The target is the CIDE-N domain of the human lipid transferase CIDEB. Its site is a small hydrophobic patch on a helix, bordered by mostly acidic residues.

Target sequence: PQRPFRVCDHKRTIRKGLTAATRQELLAKALETLLLNGVLTLVLEEDGTAVDSEDFFQLLEDDTCLMVLQSGQSWSP

Starting antibody Fv: VH: EVQLVQSGAEVKKPGESLKISCKGSGYSRPYQLIGWVRQMPGKGLEWMGIIFLKYSKTRYSPSFQGQVTISADKSITTAYLQWSSLKASDTAMYYCARIYNRMRFFYWGQGTLVTVSS VL: DIVMTQTPLSSPVTLGQPASISCRSSQSVVDSDGNTKLSWLQQRPGQPPRLLIYDVSNRASGVPDRFSGSGAGTDFTLKISRVEAEDVGVYYCMQSLNFLLTFGGGTKVEIK

Predicted structure:
């Protein structure tokens, strides 16, 4: 089932509501919607915790705020 | 360095309640996953369930749903395992285990021995 | 529940000889990212379990290279290329899909 998330870029200047059933689907939609390229990493916006497994992604609540990072980018508060 | 510190051994009678603890040291991380494992004397490992500390979100093994309560105090990064009424068959070693959103980092506490006898 | 069936129950081994432990899952243990959530644990006498292998074949930190994991589908194998005295203990396979872990029944490795 599709679930809603809030996704931002590493500078928190672009924010989009996205729905996804899986971690891979979310990453694909973020790449398109935020006009990014390359391989993305997914972290929690709040503290930078890596969301690097499907099992962890499935534990997140609806509307969780996530950040996507392009190569060389890092989370910052 | 991550360390799981479990509460001490318990000797109880049937019908008594019990709450044992598992505290993560070295970090205060709200996104920690803590699981509980039972090992009855001379037996294998049984998964009881897991808690996601940030949201106190639990997922119980079917065999343990309704038999125990897993809970957490996020402010001190501590998970708990609780019985409302112990049975002799609850005599076992209980381990907690910490997972960092991936199984690659699967760390175990030293165990809490619970003995329930008349 | 995903049932994990482990053989043999006991594996007496001469020091320096190989040991092989089999594990079969009752259904697929592959997640939607394509990762096979199959792990191996070691429990030495009197100690808590420790992780040896994750995702079928990846050794956890500090695990000697004499331990190797393999498998495909629902059939998995842990091998110890040369058993040492410190390898005595019980070995468990486990699957971790959806954090609803299930364990094999264990294989006791002992020196004969």
């Amino acid at each position: 089932p599709q679930r809603p998330f809030r996704v931002c870029d590493h500078k928190r200047t672009i924010r989009k509501g996205l729905t996804a059933a899986t971690r891979q689907e979310l990453l694909a939609k973020a790449l398109e919607t935020l006009l990014l390229n390359g391989v993305l990493t997914l972290v929690l916006e709040e503290d930078g915790t890596a969301v690097d497994s499907e099992d962890f992604f499935q534990l997140l609540e609806d509307d969780t705020c996530l950040m996507v990072l392009q190569s060389g980018q890092s989370w910052s508060p | 360095e991550v360390q799981l510190v479990q509460s001490g051994a318990e000797v109880k009678k049937p019908g008594e309640s019990l709450k044992i603890s598992c505290k993560g040291s070295g970090y205060s991380r709200p996104y920690q996953l803590i699981g509980w494992v039972r090992q009855m004397p001379g037996k294998g490992l049984e998964w009881m369930g897991i808690i996601f500390l940030k949201y106190s979100k639990t997922r119980y093994s079917p065999s343990f749903q309704g038999q125990v309560t897993i809970s957490a105090d996020k402010s001190i990064t501590t998970a708990y395992l609780q019985w409302s009424s112990l049975k002799a068959s609850d005599t076992a070693m209980y381990y907690c285990a910490r997972i960092y959103n991936r199984m690659r980092f699967f760390y175990w506490g030293q165990g809490t021995l619970v003995t329930v006898s008349s | 529940d995903i049932v994990m069936t482990q053989t043999p129950l006991s594996s007496p081994v001469t020091l320096g000889q190989p040991a092989s432990i089999s594990c079969r899952s009752s259904q697929s243990v592959v997640d939607s990212d394509g990762n096979t959530k199959l792990s191996w644990l070691q429990q030495r006498p009197g100690q808590p379990p420790r992780l040896l292998i994750y995702d079928v074949s990846n050794r956890a930190s500090g695990v000697p290279d004499r331990f190797s994991g393999s498998g495909a589908g629902t059939d998995f194998t842990l091998k110890i290329s040369r058993v040492e005295a410190e390898d005595v203990g019980v070995y468990y396979c486990m699957q971790s899909l959806n954090f609803l872990l299930t364990f094999g029944g264990g294989t006791k490795v002992e020196i004969k």

Numbering is sequential along each chain. Binder residues are marked heavy or light, and unmarked residues belong to the target. Nothing here is measured in a lab: the structures and the effect of each swap are computed predictions.

At the start, heavy L33, heavy F52 and light F99 cover the patch at F56 and L59. Around it, heavy K54 forms a salt bridge with E46, and light D33 forms one with R23.

## Design 1

The swaps are heavy Y55N + light S32D + light N98T. Beforehand, heavy Y55 grazes E61, light S32 contacts T22 and hydrogen-bonds to E54, and the backbone of light N98 bonds to D55.

The design comes out ahead in the prediction and becomes the current lead. Heavy N55 hydrogen-bonds to the L59 backbone, as heavy K57 previously did, and rests against E61. Light D32 meets Q24, and light T98 lies against D55. The asparagine's bond may help, but no swap can take sole credit.

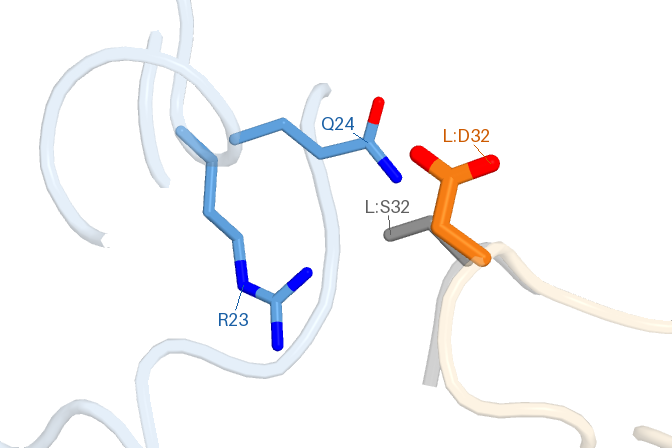
Light S32D near R23 and Q24, with the old binder overlaid on the new pose (old side chain gray, new orange, target residues blue). Dashes in these pictures mark polar contacts in a single prediction; a bond that most other predictions lack is treated as absent in the text.

## Design 2

Next is heavy R29F + heavy Y31H + heavy R102S. In the current lead, heavy R29 bonds to the D47 backbone, heavy Y31 contacts L44, E46 and D47, and heavy R102 pairs with D52.

The prediction is about level, so the lead stays. Heavy H31 hydrogen-bonds to E46 and D47, while heavy F29 finds no steady partner and heavy S102 only brushes D52. Gains and losses may cancel.

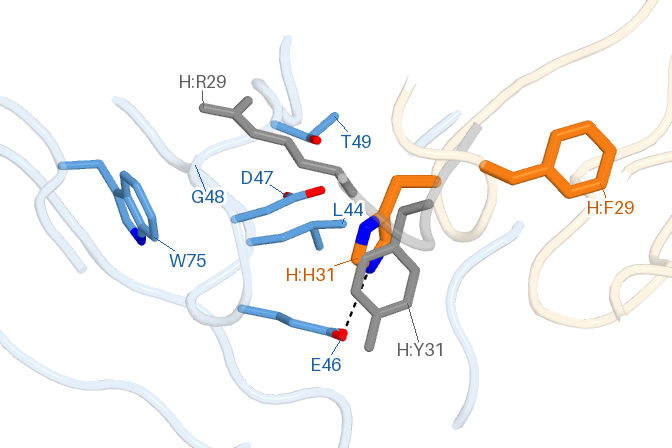
Heavy Y31H + heavy R29F, shown with L44, E46, D47 and T49.

## Design 3

Heavy N55L replaces the CDR-H2 asparagine that bonds to the L59 backbone and touches E61.

A large predicted loss follows, and the swap is dropped. The binder can no longer be placed reliably. Leucine is similar in size but its side chain cannot hydrogen-bond, suggesting that the amide matters.

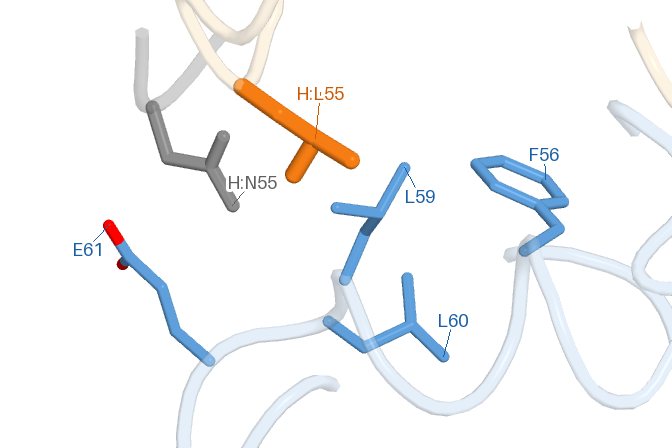
Heavy N55L beside F56, L59, L60 and E61.

## Design 4

Heavy F52Y adds a hydroxyl to the CDR-H2 ring lying against F56.

This is a predicted gain, and the design becomes the current lead. The tyrosine keeps the F56 contact and shows no new hydrogen bond, so the contacts do not explain the improvement.

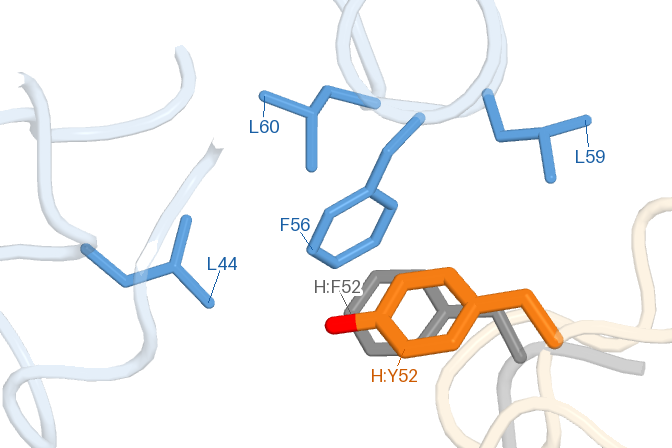
Heavy F52Y among L44, F56, L59 and L60.

## Design 5

This design combines heavy R29L + heavy K54Y + heavy R102S. Heavy R29 now only skims T49, heavy K54 pairs with E46, and heavy R102 hydrogen-bonds with D52 while sitting near the like-charged R23.

It falls far behind in the prediction and is set aside. Heavy L29 grazes D47, heavy Y54 has no steady contact, and heavy S102 retains just a backbone bond to D52. Removing three positive charges facing an acidic surface may be too costly.

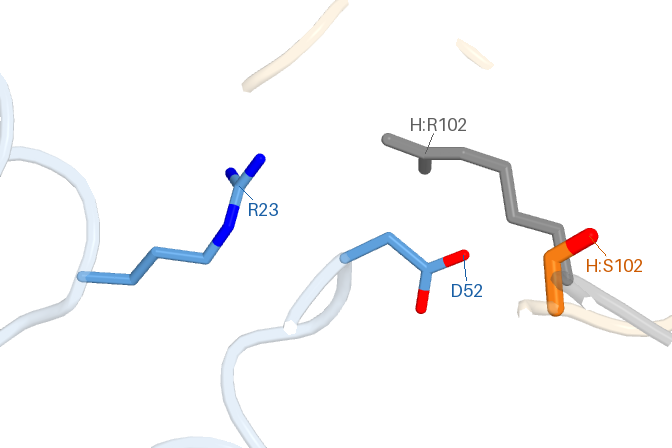
Heavy R102S with R23 and D52.

## Design 6

The swaps are heavy Y31F + heavy K54M + light F99G. Heavy Y31 rests on T49 and F56, heavy K54 bridges to E46, and light F99 covers D55, F56 and L59.

The predicted loss is large, leaving the lead unchanged. No dependable binding arrangement emerges. Glycine plausibly uncovers the hydrophobic patch, though the other swaps may contribute.

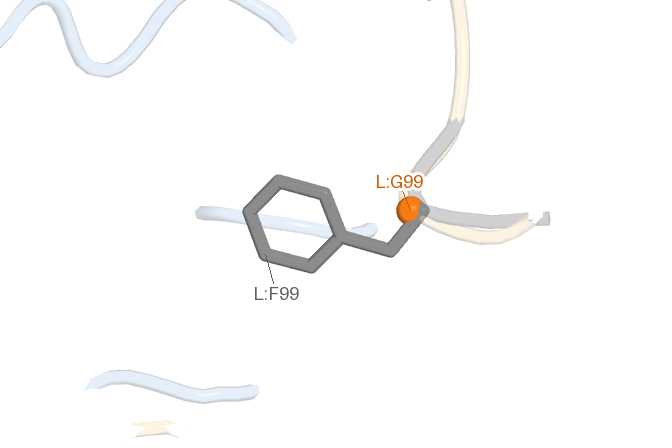
Light F99G, with the old binder overlaid on the new pose and no target residue near enough to draw.

## Design 7

Here heavy Y52D + light T98N + light F99L alter the center of the interface. Heavy Y52 touches F56, light T98 touches D55, and light F99 reaches both, along with L59.

The design comes out far behind in the prediction and is discarded. Its placement is uncertain. A carboxylate beside the nonpolar F56 is a likely burden, but this combination cannot isolate it.

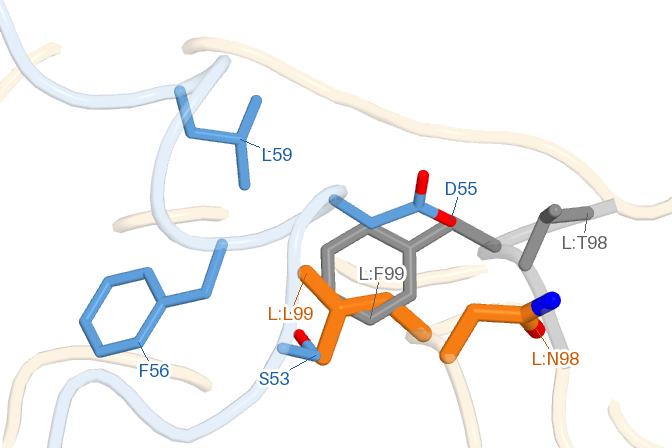
Light F99L + light T98N near S53, D55, F56 and L59.

## Design 8

Heavy Y52I + heavy K57W + light F99H changes three residues around the patch. Heavy Y52 meets F56, heavy K57 lies along L59, and light F99 contacts both.

The result is a large predicted loss, and the lead holds. Without a trustworthy modelled complex, the cause stays open: a lost ring, added bulk or a more polar side chain could each spoil the fit.

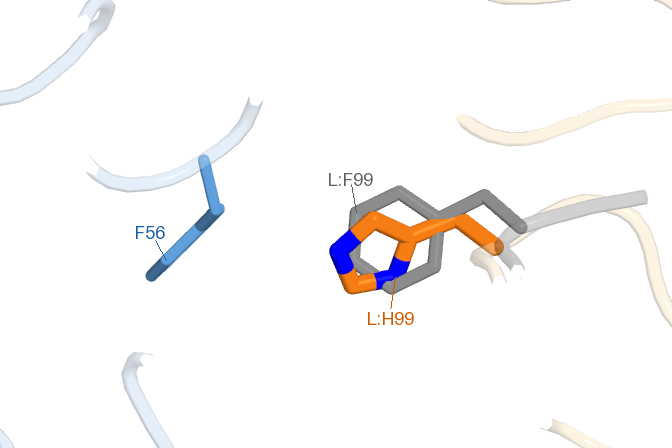
Light F99H near F56, with the old binder overlaid on the new pose.

## Design 9

Heavy Y52D, now alone, replaces the ring against F56 with a short acid.

It lands far behind in the prediction and is not kept. The binder again lacks a reliable placement, so this swap could account for design 7. Aspartate probably both sacrifices packing and brings charge to a nonpolar surface.

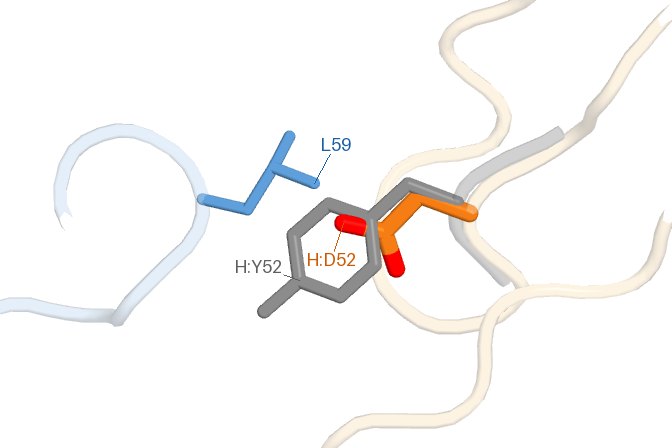
Heavy Y52D near L59, with the old binder overlaid on the new pose.

## Design 10

Heavy P30Q + heavy Y31L + heavy L33M all fall in CDR-H1. Heavy P30 brushes D47, heavy Y31 contacts T49 and F56, and heavy L33 also meets F56.

A large predicted loss leaves the lead in place. Heavy M33 reaches F56 and L59, but heavy Q30 and heavy L31 make only glancing contacts. Losing the aromatic ring or proline's rigidity may loosen the loop's fit.

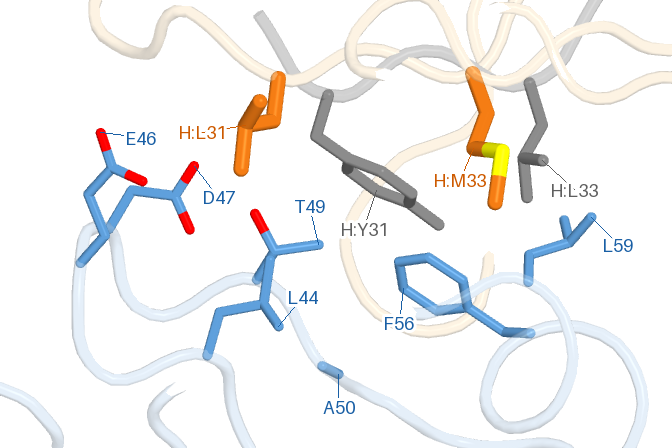
Heavy Y31L + heavy L33M, shown with L44, E46, D47, T49, F56 and L59.

## Design 11

The swaps are heavy Y31M + heavy K57M + heavy R102G. Heavy Y31 sits against T49 and F56, heavy K57 against L59, and heavy R102 against D52.

The prediction puts this design far behind, and nothing carries forward. Heavy M31 keeps only T49, heavy M57 scarcely reaches L59, and heavy G102 keeps only its backbone bond to D52. Thinner packing and reduced positive charge are both plausible causes.

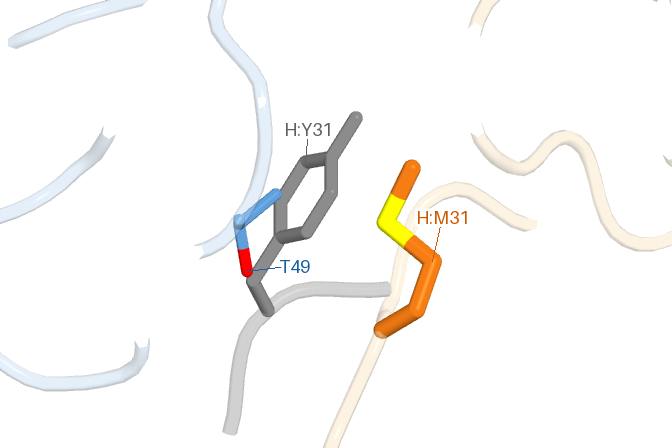
Heavy Y31M near T49, with the old binder overlaid on the new pose.

## Design 12

Heavy Y52G removes the side chain that rests on F56.

The predicted loss is large, and the tyrosine stays. The modelled binder finds no convincing position. Since glycine adds no charge, losing the ring seems sufficient to do harm, although extra loop flexibility could contribute.

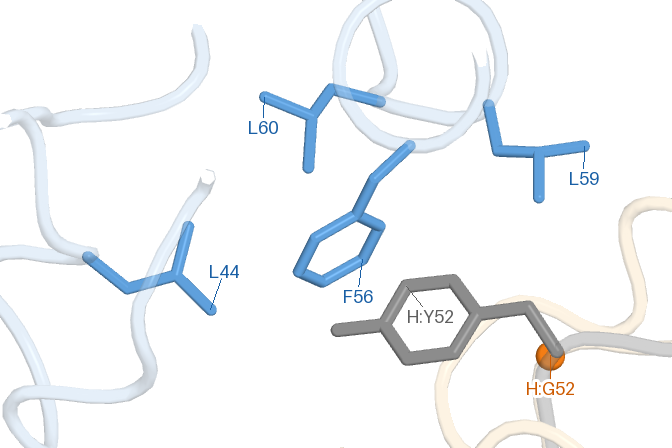
Heavy Y52G with L44, F56, L59 and L60.

## Design 13

This design joins heavy Y31H + heavy K54Y + light F99L. Heavy Y31 contacts T49 and F56, heavy K54 pairs with E46, and light F99 spans D55, F56 and L59.

It comes out ahead in the prediction and becomes the current lead. Heavy H31 touches L44 and hydrogen-bonds to E46, while heavy Y54 only grazes E61. Light L99 keeps D55 and L59, and heavy Y52 extends its contacts to L59 and L60.

Histidine may take over at E46 from the lost lysine. Each of these swaps appeared earlier in a level or losing design, so their value seems to depend on their company.

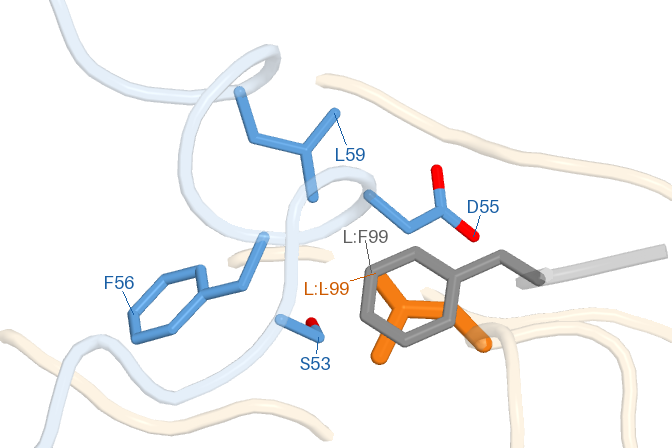
Light F99L beside S53, D55, F56 and L59.

## Design 14

Next comes heavy P30K + heavy R102N + light D31R. Heavy P30 skims E46, heavy R102 lies against D52 and bonds to it through the backbone, and light D31 brushes D52.

This is a predicted loss, so the lead is unchanged. Heavy K30 gains a salt bridge to E46 and light R31 gains one to D52. However, heavy N102 hardly reaches D52, and light D33 loses its bridge to R23. The new charge pairs apparently do not repay the disturbed contacts.

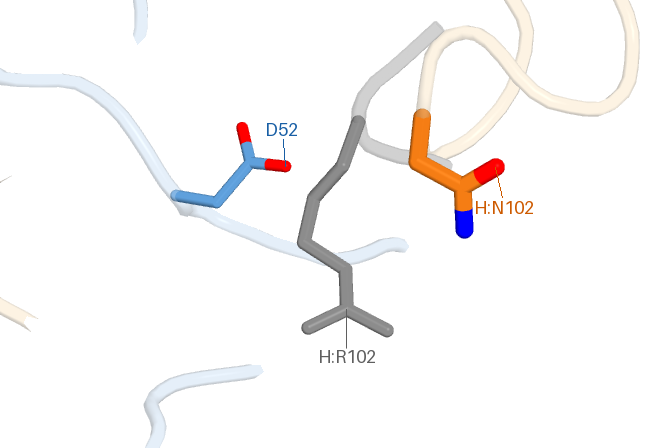
Heavy R102N next to D52.

## Design 15

The swaps are heavy R102S + light D31N + light D33Y. Heavy R102 holds D52, light D31 lightly touches it, and light D33 pairs with R23.

The design comes out behind in the prediction and is not adopted. Heavy S102 hydrogen-bonds to D52, and light N31 stays marginal. Light Y33 bonds to R23 and the backbones of L42 and V51, but light T98 loses D55 and light L99 loses L59. New contacts at the edge may come at the expense of the center.

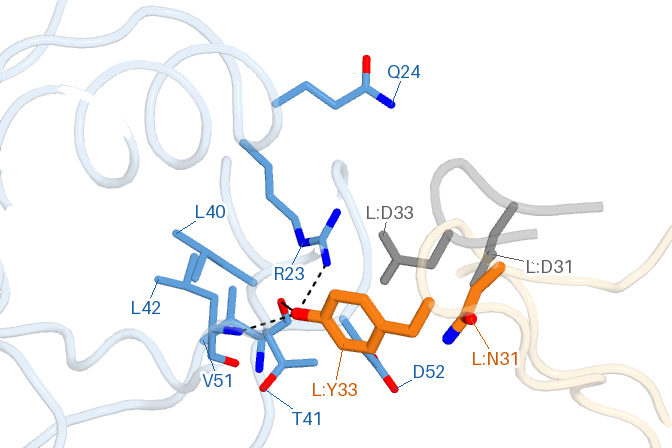
Light D33Y + light D31N, shown with R23, T41, L42, V51 and D52.

## What the predictions favor

Design 13 is the overall best, far ahead of the start in the prediction, with a moderately confident modelled interface. It carries heavy Y31H + heavy F52Y + heavy K54Y + heavy Y55N + light S32D + light N98T + light F99L.

Final sequence: VH: EVQLVQSGAEVKKPGESLKISCKGSGYSRPHQLIGWVRQMPGKGLEWMGIIYLYNSKTRYSPSFQGQVTISADKSITTAYLQWSSLKASDTAMYYCARIYNRMRFFYWGQGTLVTVSS VL: DIVMTQTPLSSPVTLGQPASISCRSSQSVVDDDGNTKLSWLQQRPGQPPRLLIYDVSNRASGVPDRFSGSGAGTDFTLKISRVEAEDVGVYYCMQSLTLLLTFGGGTKVEIK

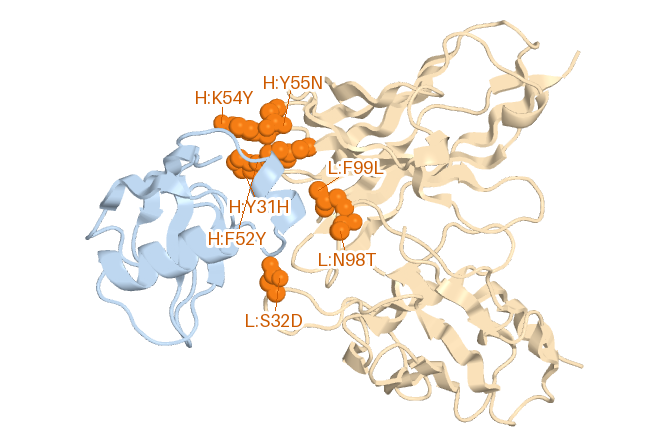
The final complex, with the target pale blue, the binder pale orange and side chains that differ from the start as orange spheres.

The predictions favor nonpolar cover over F56, L59 and L60, surrounded by polar partners. The clearest evidence, from single swaps, supports an aromatic ring at heavy 52, preferably tyrosine, and a hydrogen-bonding asparagine at heavy 55 facing the L59 backbone and E61.

Combined swaps more tentatively favor leucine or phenylalanine at light 99, histidine at heavy 31 as a partner for E46, and aspartate at light 33 opposite R23. Arginine at heavy 102 suits D52, though one design replaces it without a net loss. Heavy L33 against F56 and the salt bridge from heavy R59 to D55 also support the modelled interface, but neither is tested alone.

The predictions argue against aspartate or glycine at heavy 52 and leucine at heavy 55. Less firmly, they disfavor stripping the side chain from light 99 or trading established contacts for new ones at the rim.